# A minibinder against Mycobacterium tuberculosis MT3896

The binder covers a patch of the uncharacterized protein MT3896 that centres on a short strand with exposed backbone. On one side lies a shelf of proline and tyrosine, and on the other a helix and loop that mix small hydrophobic residues with glutamates. All structures here are predicted, and every binding outcome is computed from them rather than measured.

Target sequence: MSEKVESKGLADAARDHLAAELARLRQRRDRLEVEVKNDRGMIGDHGDAAEAIQRADELAILGDRINELDRRLRTGPTPWSGSETLPGGTEVTLRFPDGEVVTMHVISVVEETPVGREAETLTARSPLGQALAGHQPGDTVTYSTPQGPNQVQLLAVKLPS

Starting binder, 63 residues: SLERKLRRFFYKFYMRFGPVSPEVLERFEKVSIKTAEELIEFFKDYLSEGELRVFVRFLKEVL

This is the structural model for those sequences.
Amino acid sequence: MSEKVESKGLADAARDHLAAELARLRQRRDRLEVEVKNDRGMIGDHGDAAEAIQRADELAILGDRINELDRRLRTGPTPWSGSETLPGGTEVTLRFPDGEVVTMHVISVVEETPVGREAETLTARSPLGQALAGHQPGDTVTYSTPQGPNQVQLLAVKLPS
Amino acid sequence: SLERKLRRFFYKFYMRFGPVSPEVLERFEKVSIKTAEELIEFFKDYLSEGELRVFVRFLKEVL
């Protein structure tokens, strides 16, 4: 359901992102389980045993991650990173305390920042990006900085289509 | 002062482009950074090459 990008998107987008990530992790787990079963049939004795141990360790870590995401999805939104971030491609319009209004483009990693648009770019996992997740236009967003709490006003959100 | 401007720049970068670990923030609070070159040198060990390029580009825009 992607009809109302402007008014309702952040919390619903965060849930959709969580569900999509869970689905991807489950698919990766299913593939890796086959590899681990194959490794057990070959237990015994070779340098390849180190790779088998590494795959088993990866499977365990992945299982723990899946369980954590599944729990969060069942209990509703909780304050946890990674699953409650703005989707890449989102545009947010912010009013800063000095009155400046900036429309920022949300990216996933710093390296995606277009040359010459650094002042108009925001990563989803940054402190500001994380603070904006789950908010709606009209909200005043309080976030912590190393210099103390600060505020911005969220004026508009445009989710990627 | 230039040092104060450089520290303000870093916090702006951090808020928009993070995360940077709390350990790096603690170390940054303890060092003296008097020039843009010293700022860049401090963060070389904590940023990827691509991240550092964006850091430098943004620093030049602000200063």

Binder helix 1 lays Y11, Y14 and M15 on the shelf and sets R16 and F17 against the strand. Helix 4 covers the acidic side with E51, V54, R57, F58 and E61. This design is our initial lead.

## The acidic loop and central strand

With R57Y in place, the binder is predicted to underperform the current lead. The arginine forms a salt bridge with target E118, hydrogen-bonds to the T113 backbone and lies against V115. Tyrosine lacks its charge, which may matter, but the mutant has no reliable docking to inspect.

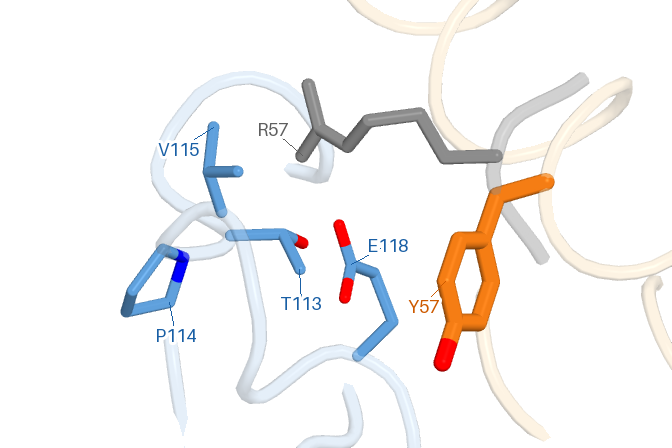
R57Y near target T113, V115 and E118, with the old side chain gray, the new one orange and target residues blue. Only one of the repeated predictions is pictured each time, with dashes for its possible hydrogen bonds; the description keeps to bonds found in a majority of the models.

R16K against the current lead: far weaker predicted binding. R16 rests on target M104 and L122 and hydrogen-bonds to the A119 backbone, while its main chain engages T123 and S126. The lysine mutant cannot be placed with confidence, so positive charge alone seems insufficient here.

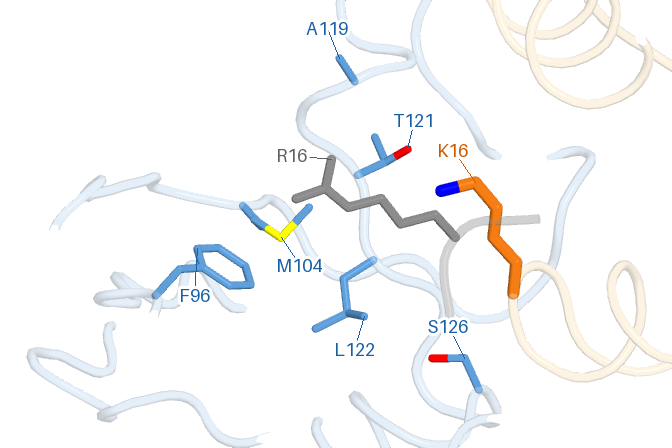
R16K among target F96, M104, A119, L122 and S126.

F17Q raises a flag for a predicted loss of affinity. The phenyl ring sits on target V110, T113, T121 and T123. Glutamine trades that packing for hydrogen bonds to T123 and the backbone of E118 and T121, which apparently do not repay the loss of the ring.

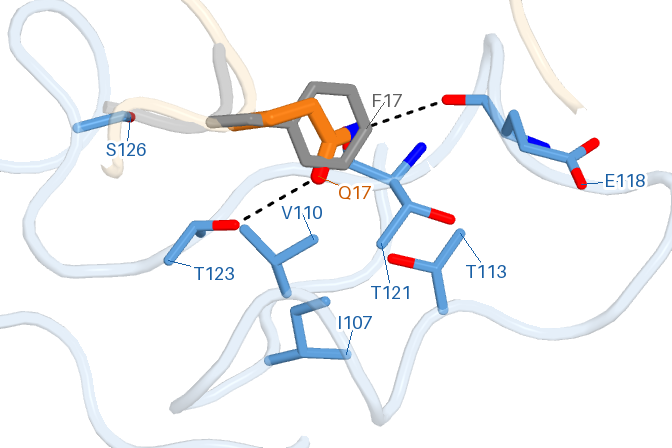
F17Q with target V110, T113, E118, T121 and T123.

## The shelf and the helix 4 face

For M15L, we'd expect weaker binding than the current lead's. Methionine touches target P127, Y143 and T145, and its backbone hydrogen-bonds to S126 and L128. Leucine keeps all of this except P127, perhaps because a bulky branched side chain fits less easily than a flexible one.

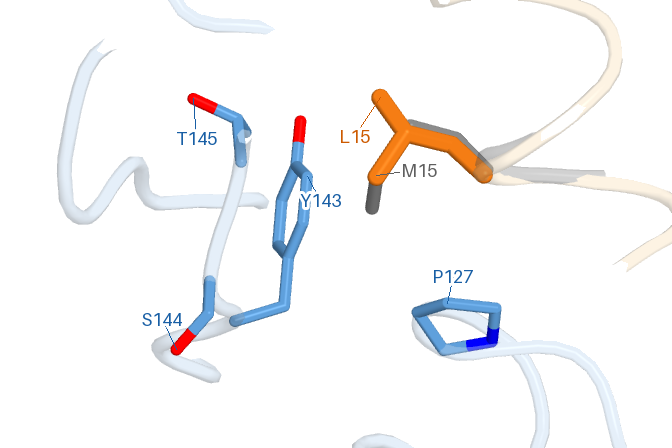
M15L beside target P127, Y143 and T145, with the old binder laid onto the new pose.

With M15F in place, modelled binding is probably weaker than for the current lead. Phenylalanine retains methionine's partners, but binder Y11 and Y14 leave target P146, even as binder R8 gains a salt bridge to D98. The ring may be accommodated at its neighbours' expense.

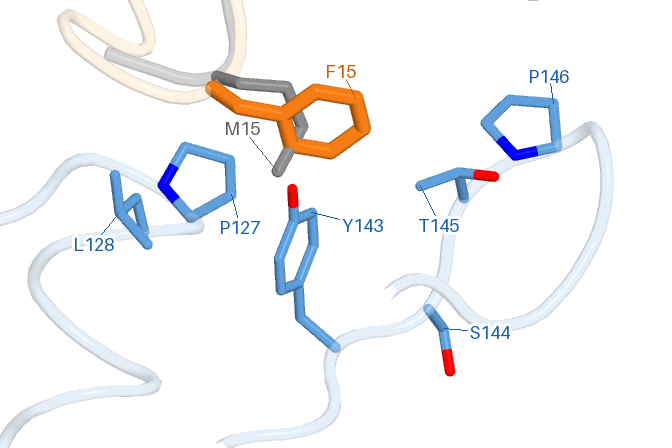
M15F with target P127, L128, Y143, T145 and P146.

So here's the story with E51I: it is predicted to bind worse. The glutamate leans on target V110, close to the like charge of E111. Isoleucine removes that repulsion, keeps V110 and adds a backbone hydrogen bond to E111. However, the binder shifts, parting Y14 from target P146 and R16 from target M104, which may outweigh the local benefit.

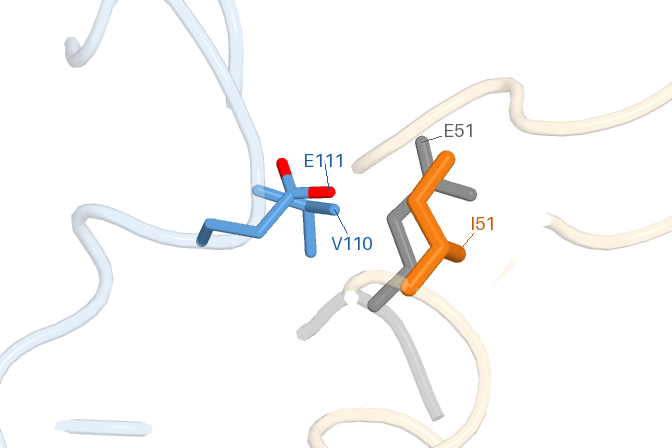
E51I next to target V110 and E111.

Carrying M15Y, the binder is expected to fall short of the current lead. Tyrosine preserves the backbone hydrogen bonds and packs against target L128 instead of T145, while binder Y11, Y14 and R16 lose touch with target Q147, P146 and L122, respectively. Again, bulk here seems to unsettle helix 1.

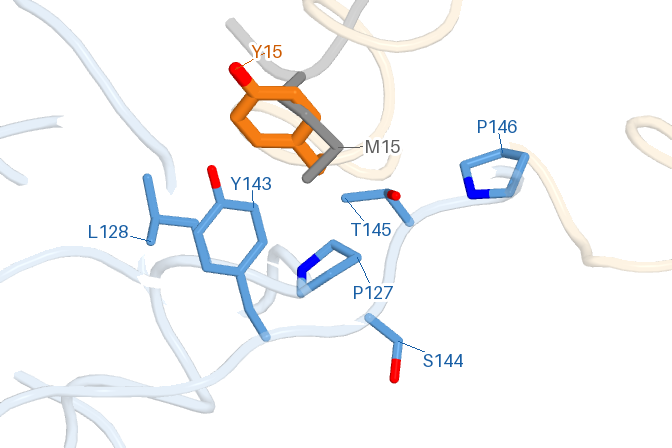
M15Y with target P127, L128, Y143 and T145.

R57W versus the current lead: weaker in the prediction. No trustworthy pose emerges to show what replaces arginine's contacts with target T113, V115 and E118. As with tyrosine, a neutral aromatic looks a poor match for this acidic loop.

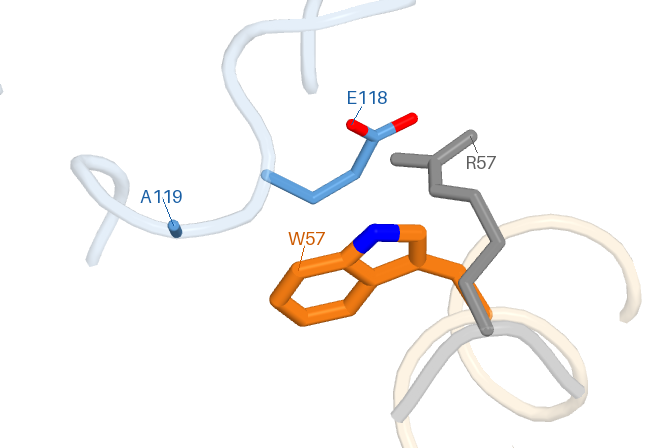
R57W near target E118 and A119, with the old binder superposed on the new pose.

The flag on F58K is a large predicted loss of affinity. Phenylalanine packs against target E118 and A119. Lysine could in principle pair with that glutamate, yet the mutant finds no convincing placement. The ring's hydrophobic surface may be needed for the interface, the binder's own fold, or both.

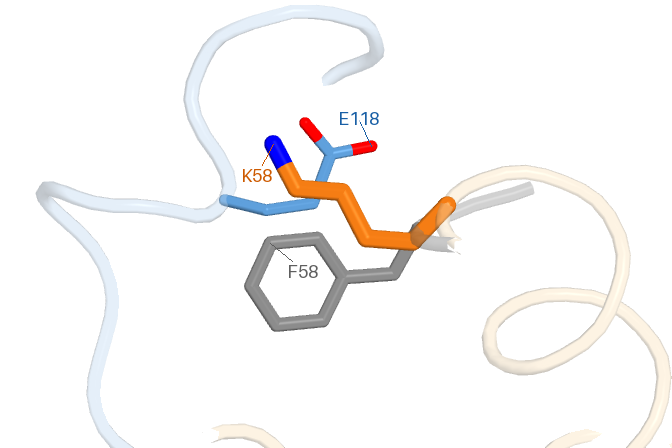
F58K beside target E118, with the old binder laid onto the new pose.

## The rim and a binder loop

For Y14Q, we'd expect binding on par with the current lead's. Tyrosine lies on target P127 and P146, whereas glutamine only grazes S126 and P127. Binder R57 also lets go of target T113 and V115, but new contacts, including a hydrogen bond from binder Y11 to target Q147, may compensate. The lead keeps Y14.

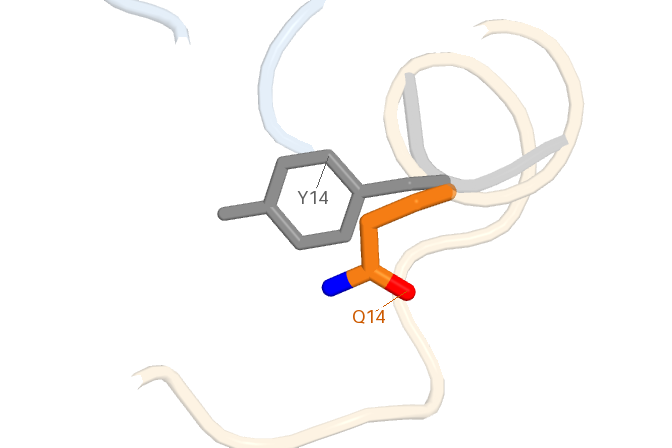
Y14Q, with the old binder overlaid on the new pose and no target residue close enough to draw.

With L47F in place, computed binding is slightly stronger, and this mutant becomes the current lead. Neither residue makes steady contact with the target from this binder loop. The pose shifts, but the contacts do not explain the gain.

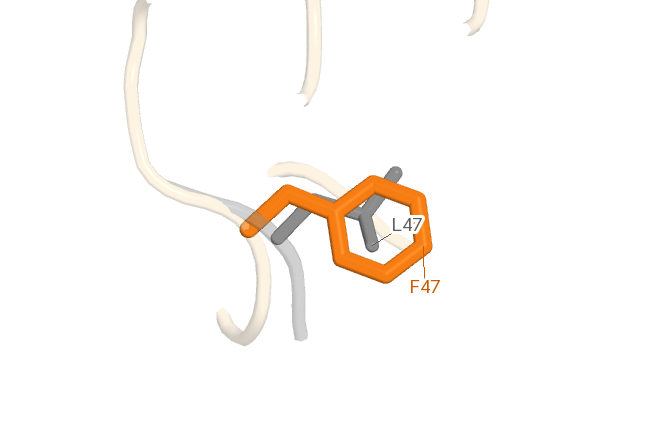
L47F, with no target residue near enough to be shown.

## Around the central strand

Here's how F17R comes out: it is predicted to bind far worse than the current lead, which now carries L47F. In that lead the ring rests on target V110 and T121. With arginine the docking is unresolved, plausibly because a charge is costly to bury on this largely nonpolar spot.

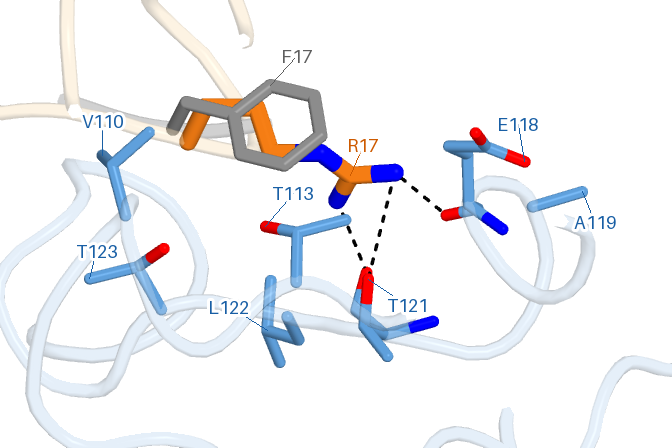
F17R among target V110, T113, E118 and T121, with the old binder laid onto the new pose.

With R57L, the binder is predicted to trail the current lead by a wide margin. Leucine's side chain can form neither the salt bridge to target E118 nor the hydrogen bond to T113, and no dependable pose is found. Together with the aromatics, this suggests a preference for a long, polar, positively charged residue.

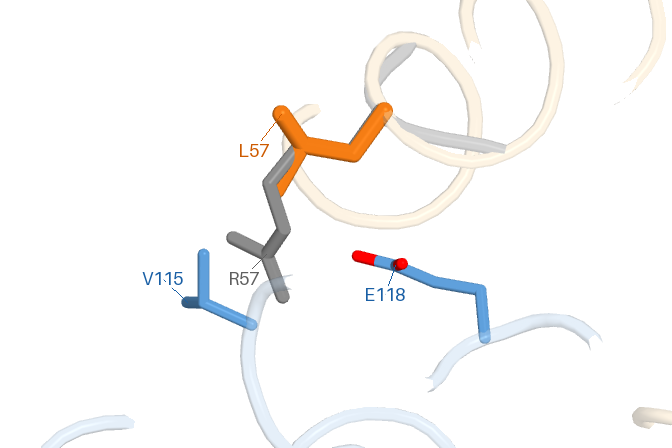
R57L near target V115 and E118, with the old binder superposed on the new pose.

R16L against the current lead: equivalent predicted binding, so R16 stays. Leucine gives up target M104, L122 and A119 and settles on T121, keeping a backbone hydrogen bond to T123. The binder moves, taking Y11 from target P146 to F96. An alternative hydrophobic fit may explain why leucine is tolerated where lysine is not, though they are tested on different leads.

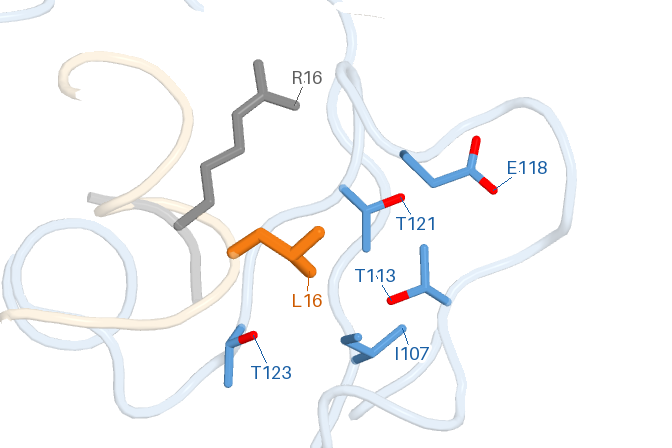
R16L with target I107, T121 and T123, with the old binder overlaid on the new pose.

## Helix 1 on the shelf

Y11V is flagged as making little difference to predicted affinity, and is not kept. Valine reaches target P146 as tyrosine does, although the pose adjusts and binder E61 meets target A119. The aromatic ring seems dispensable here.

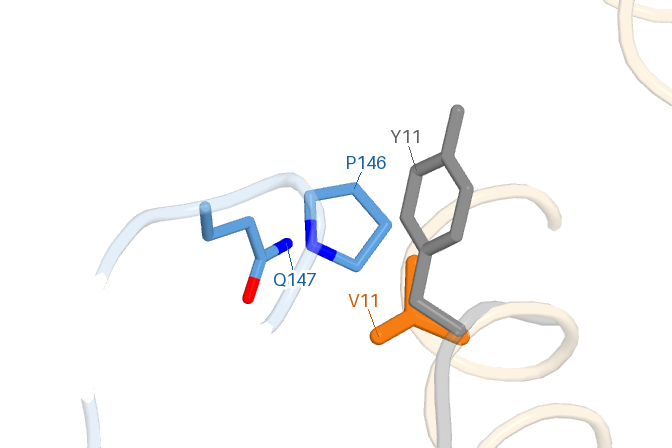
Y11V beside target P146 and Q147.

For M15A, we'd expect far stronger binding than the current lead's, and it joins L47F in the new lead. Alanine drops target P127 and T145 but retains Y143 and the backbone hydrogen bonds to S126 and L128, while binder L25 now reaches target P146. Given leucine, phenylalanine and tyrosine at this position, a reasonable reading is that a small side chain lets the binder seat better.

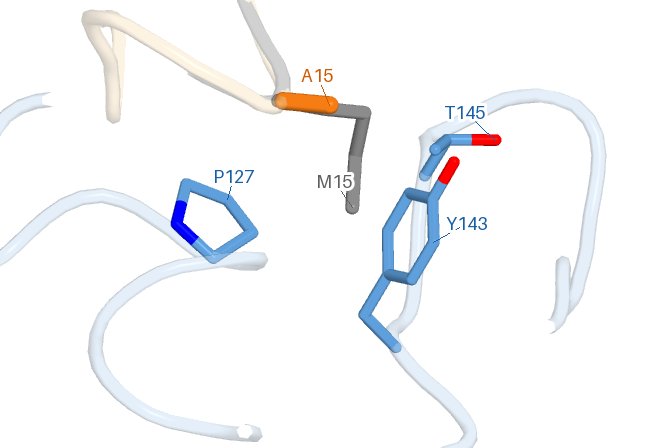
M15A against target P127, Y143 and T145, with the old binder laid onto the new pose.

## Between the loop and the strand

With E61A in place, modelled binding is about the same as for the current lead, which keeps E61. The glutamate sits near the like charge of target E118, while alanine merely brushes E118 and A119. That repulsion apparently costs little.

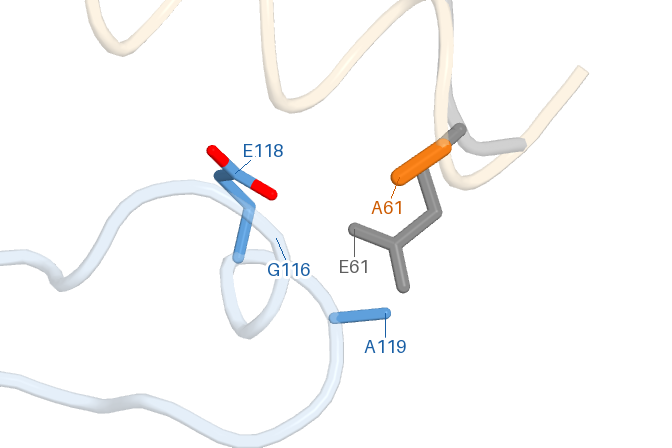
E61A near target G116, E118 and A119.

As for F17Y, it is predicted to bind slightly better, and it becomes the lead. The ring stays on target V110, T113 and T121 and now hydrogen-bonds to the backbone of E118 and T121. Tyrosine seems to combine phenylalanine's packing with polar contacts like glutamine's. Binder R57 loses its salt bridge to target E118, which may limit the gain.

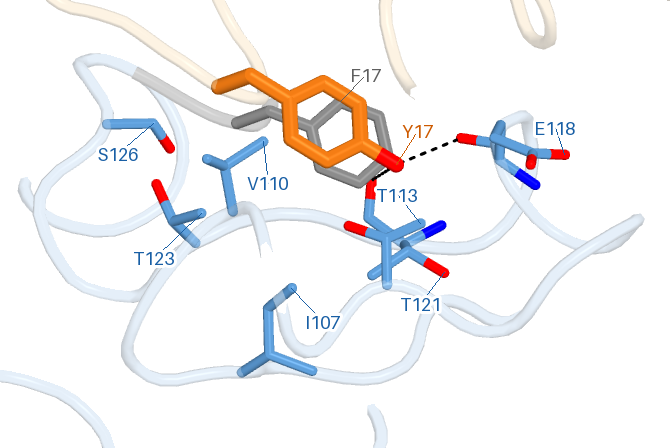
F17Y with target V110, T113, E118 and T121.

## The whole interface

The best design is M15A+F17Y+L47F, predicted to bind far better than the start, with a confidently modelled interface.

Final binder: SLERKLRRFFYKFYARYGPVSPEVLERFEKVSIKTAEELIEFFKDYFSEGELRVFVRFLKEVL

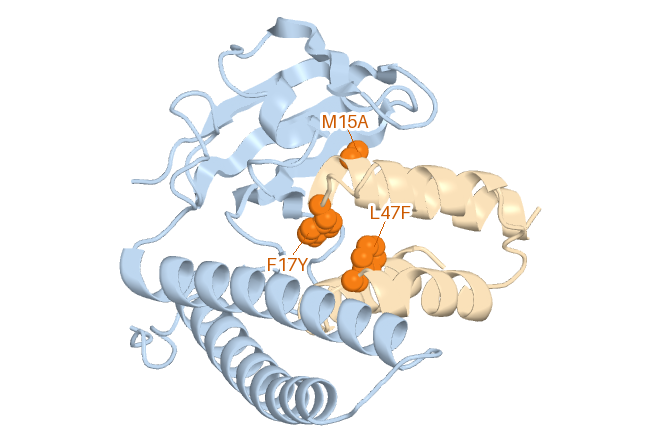
The final complex, with the target pale blue, the binder pale orange and the side chains changed by M15A+F17Y+L47F as orange spheres.

The predictions favor an interface built on binder positions 15 to 17, with main-chain hydrogen bonds to target T123, S126 and L128. Position 15 does best small, so avoid leucine and aromatics there. Position 16 accepts arginine or leucine, but not lysine. Position 17 wants an aromatic ring, ideally with a hydroxyl for the target backbone, rather than glutamine or arginine.

On helix 4, they favor phenylalanine over lysine at 58 and glutamate over isoleucine at 51. At 57 they prefer arginine to aromatics or leucine, even though its salt bridge is absent from the best design. Phenylalanine at 47 helps slightly, presumably indirectly, while 11, 14 and 61 tolerate the substitutions tried. Overall, the predictions favor close packing and backbone hydrogen bonds, and do not reward simply removing negative charge or swapping rings for positive charge near the target's glutamates.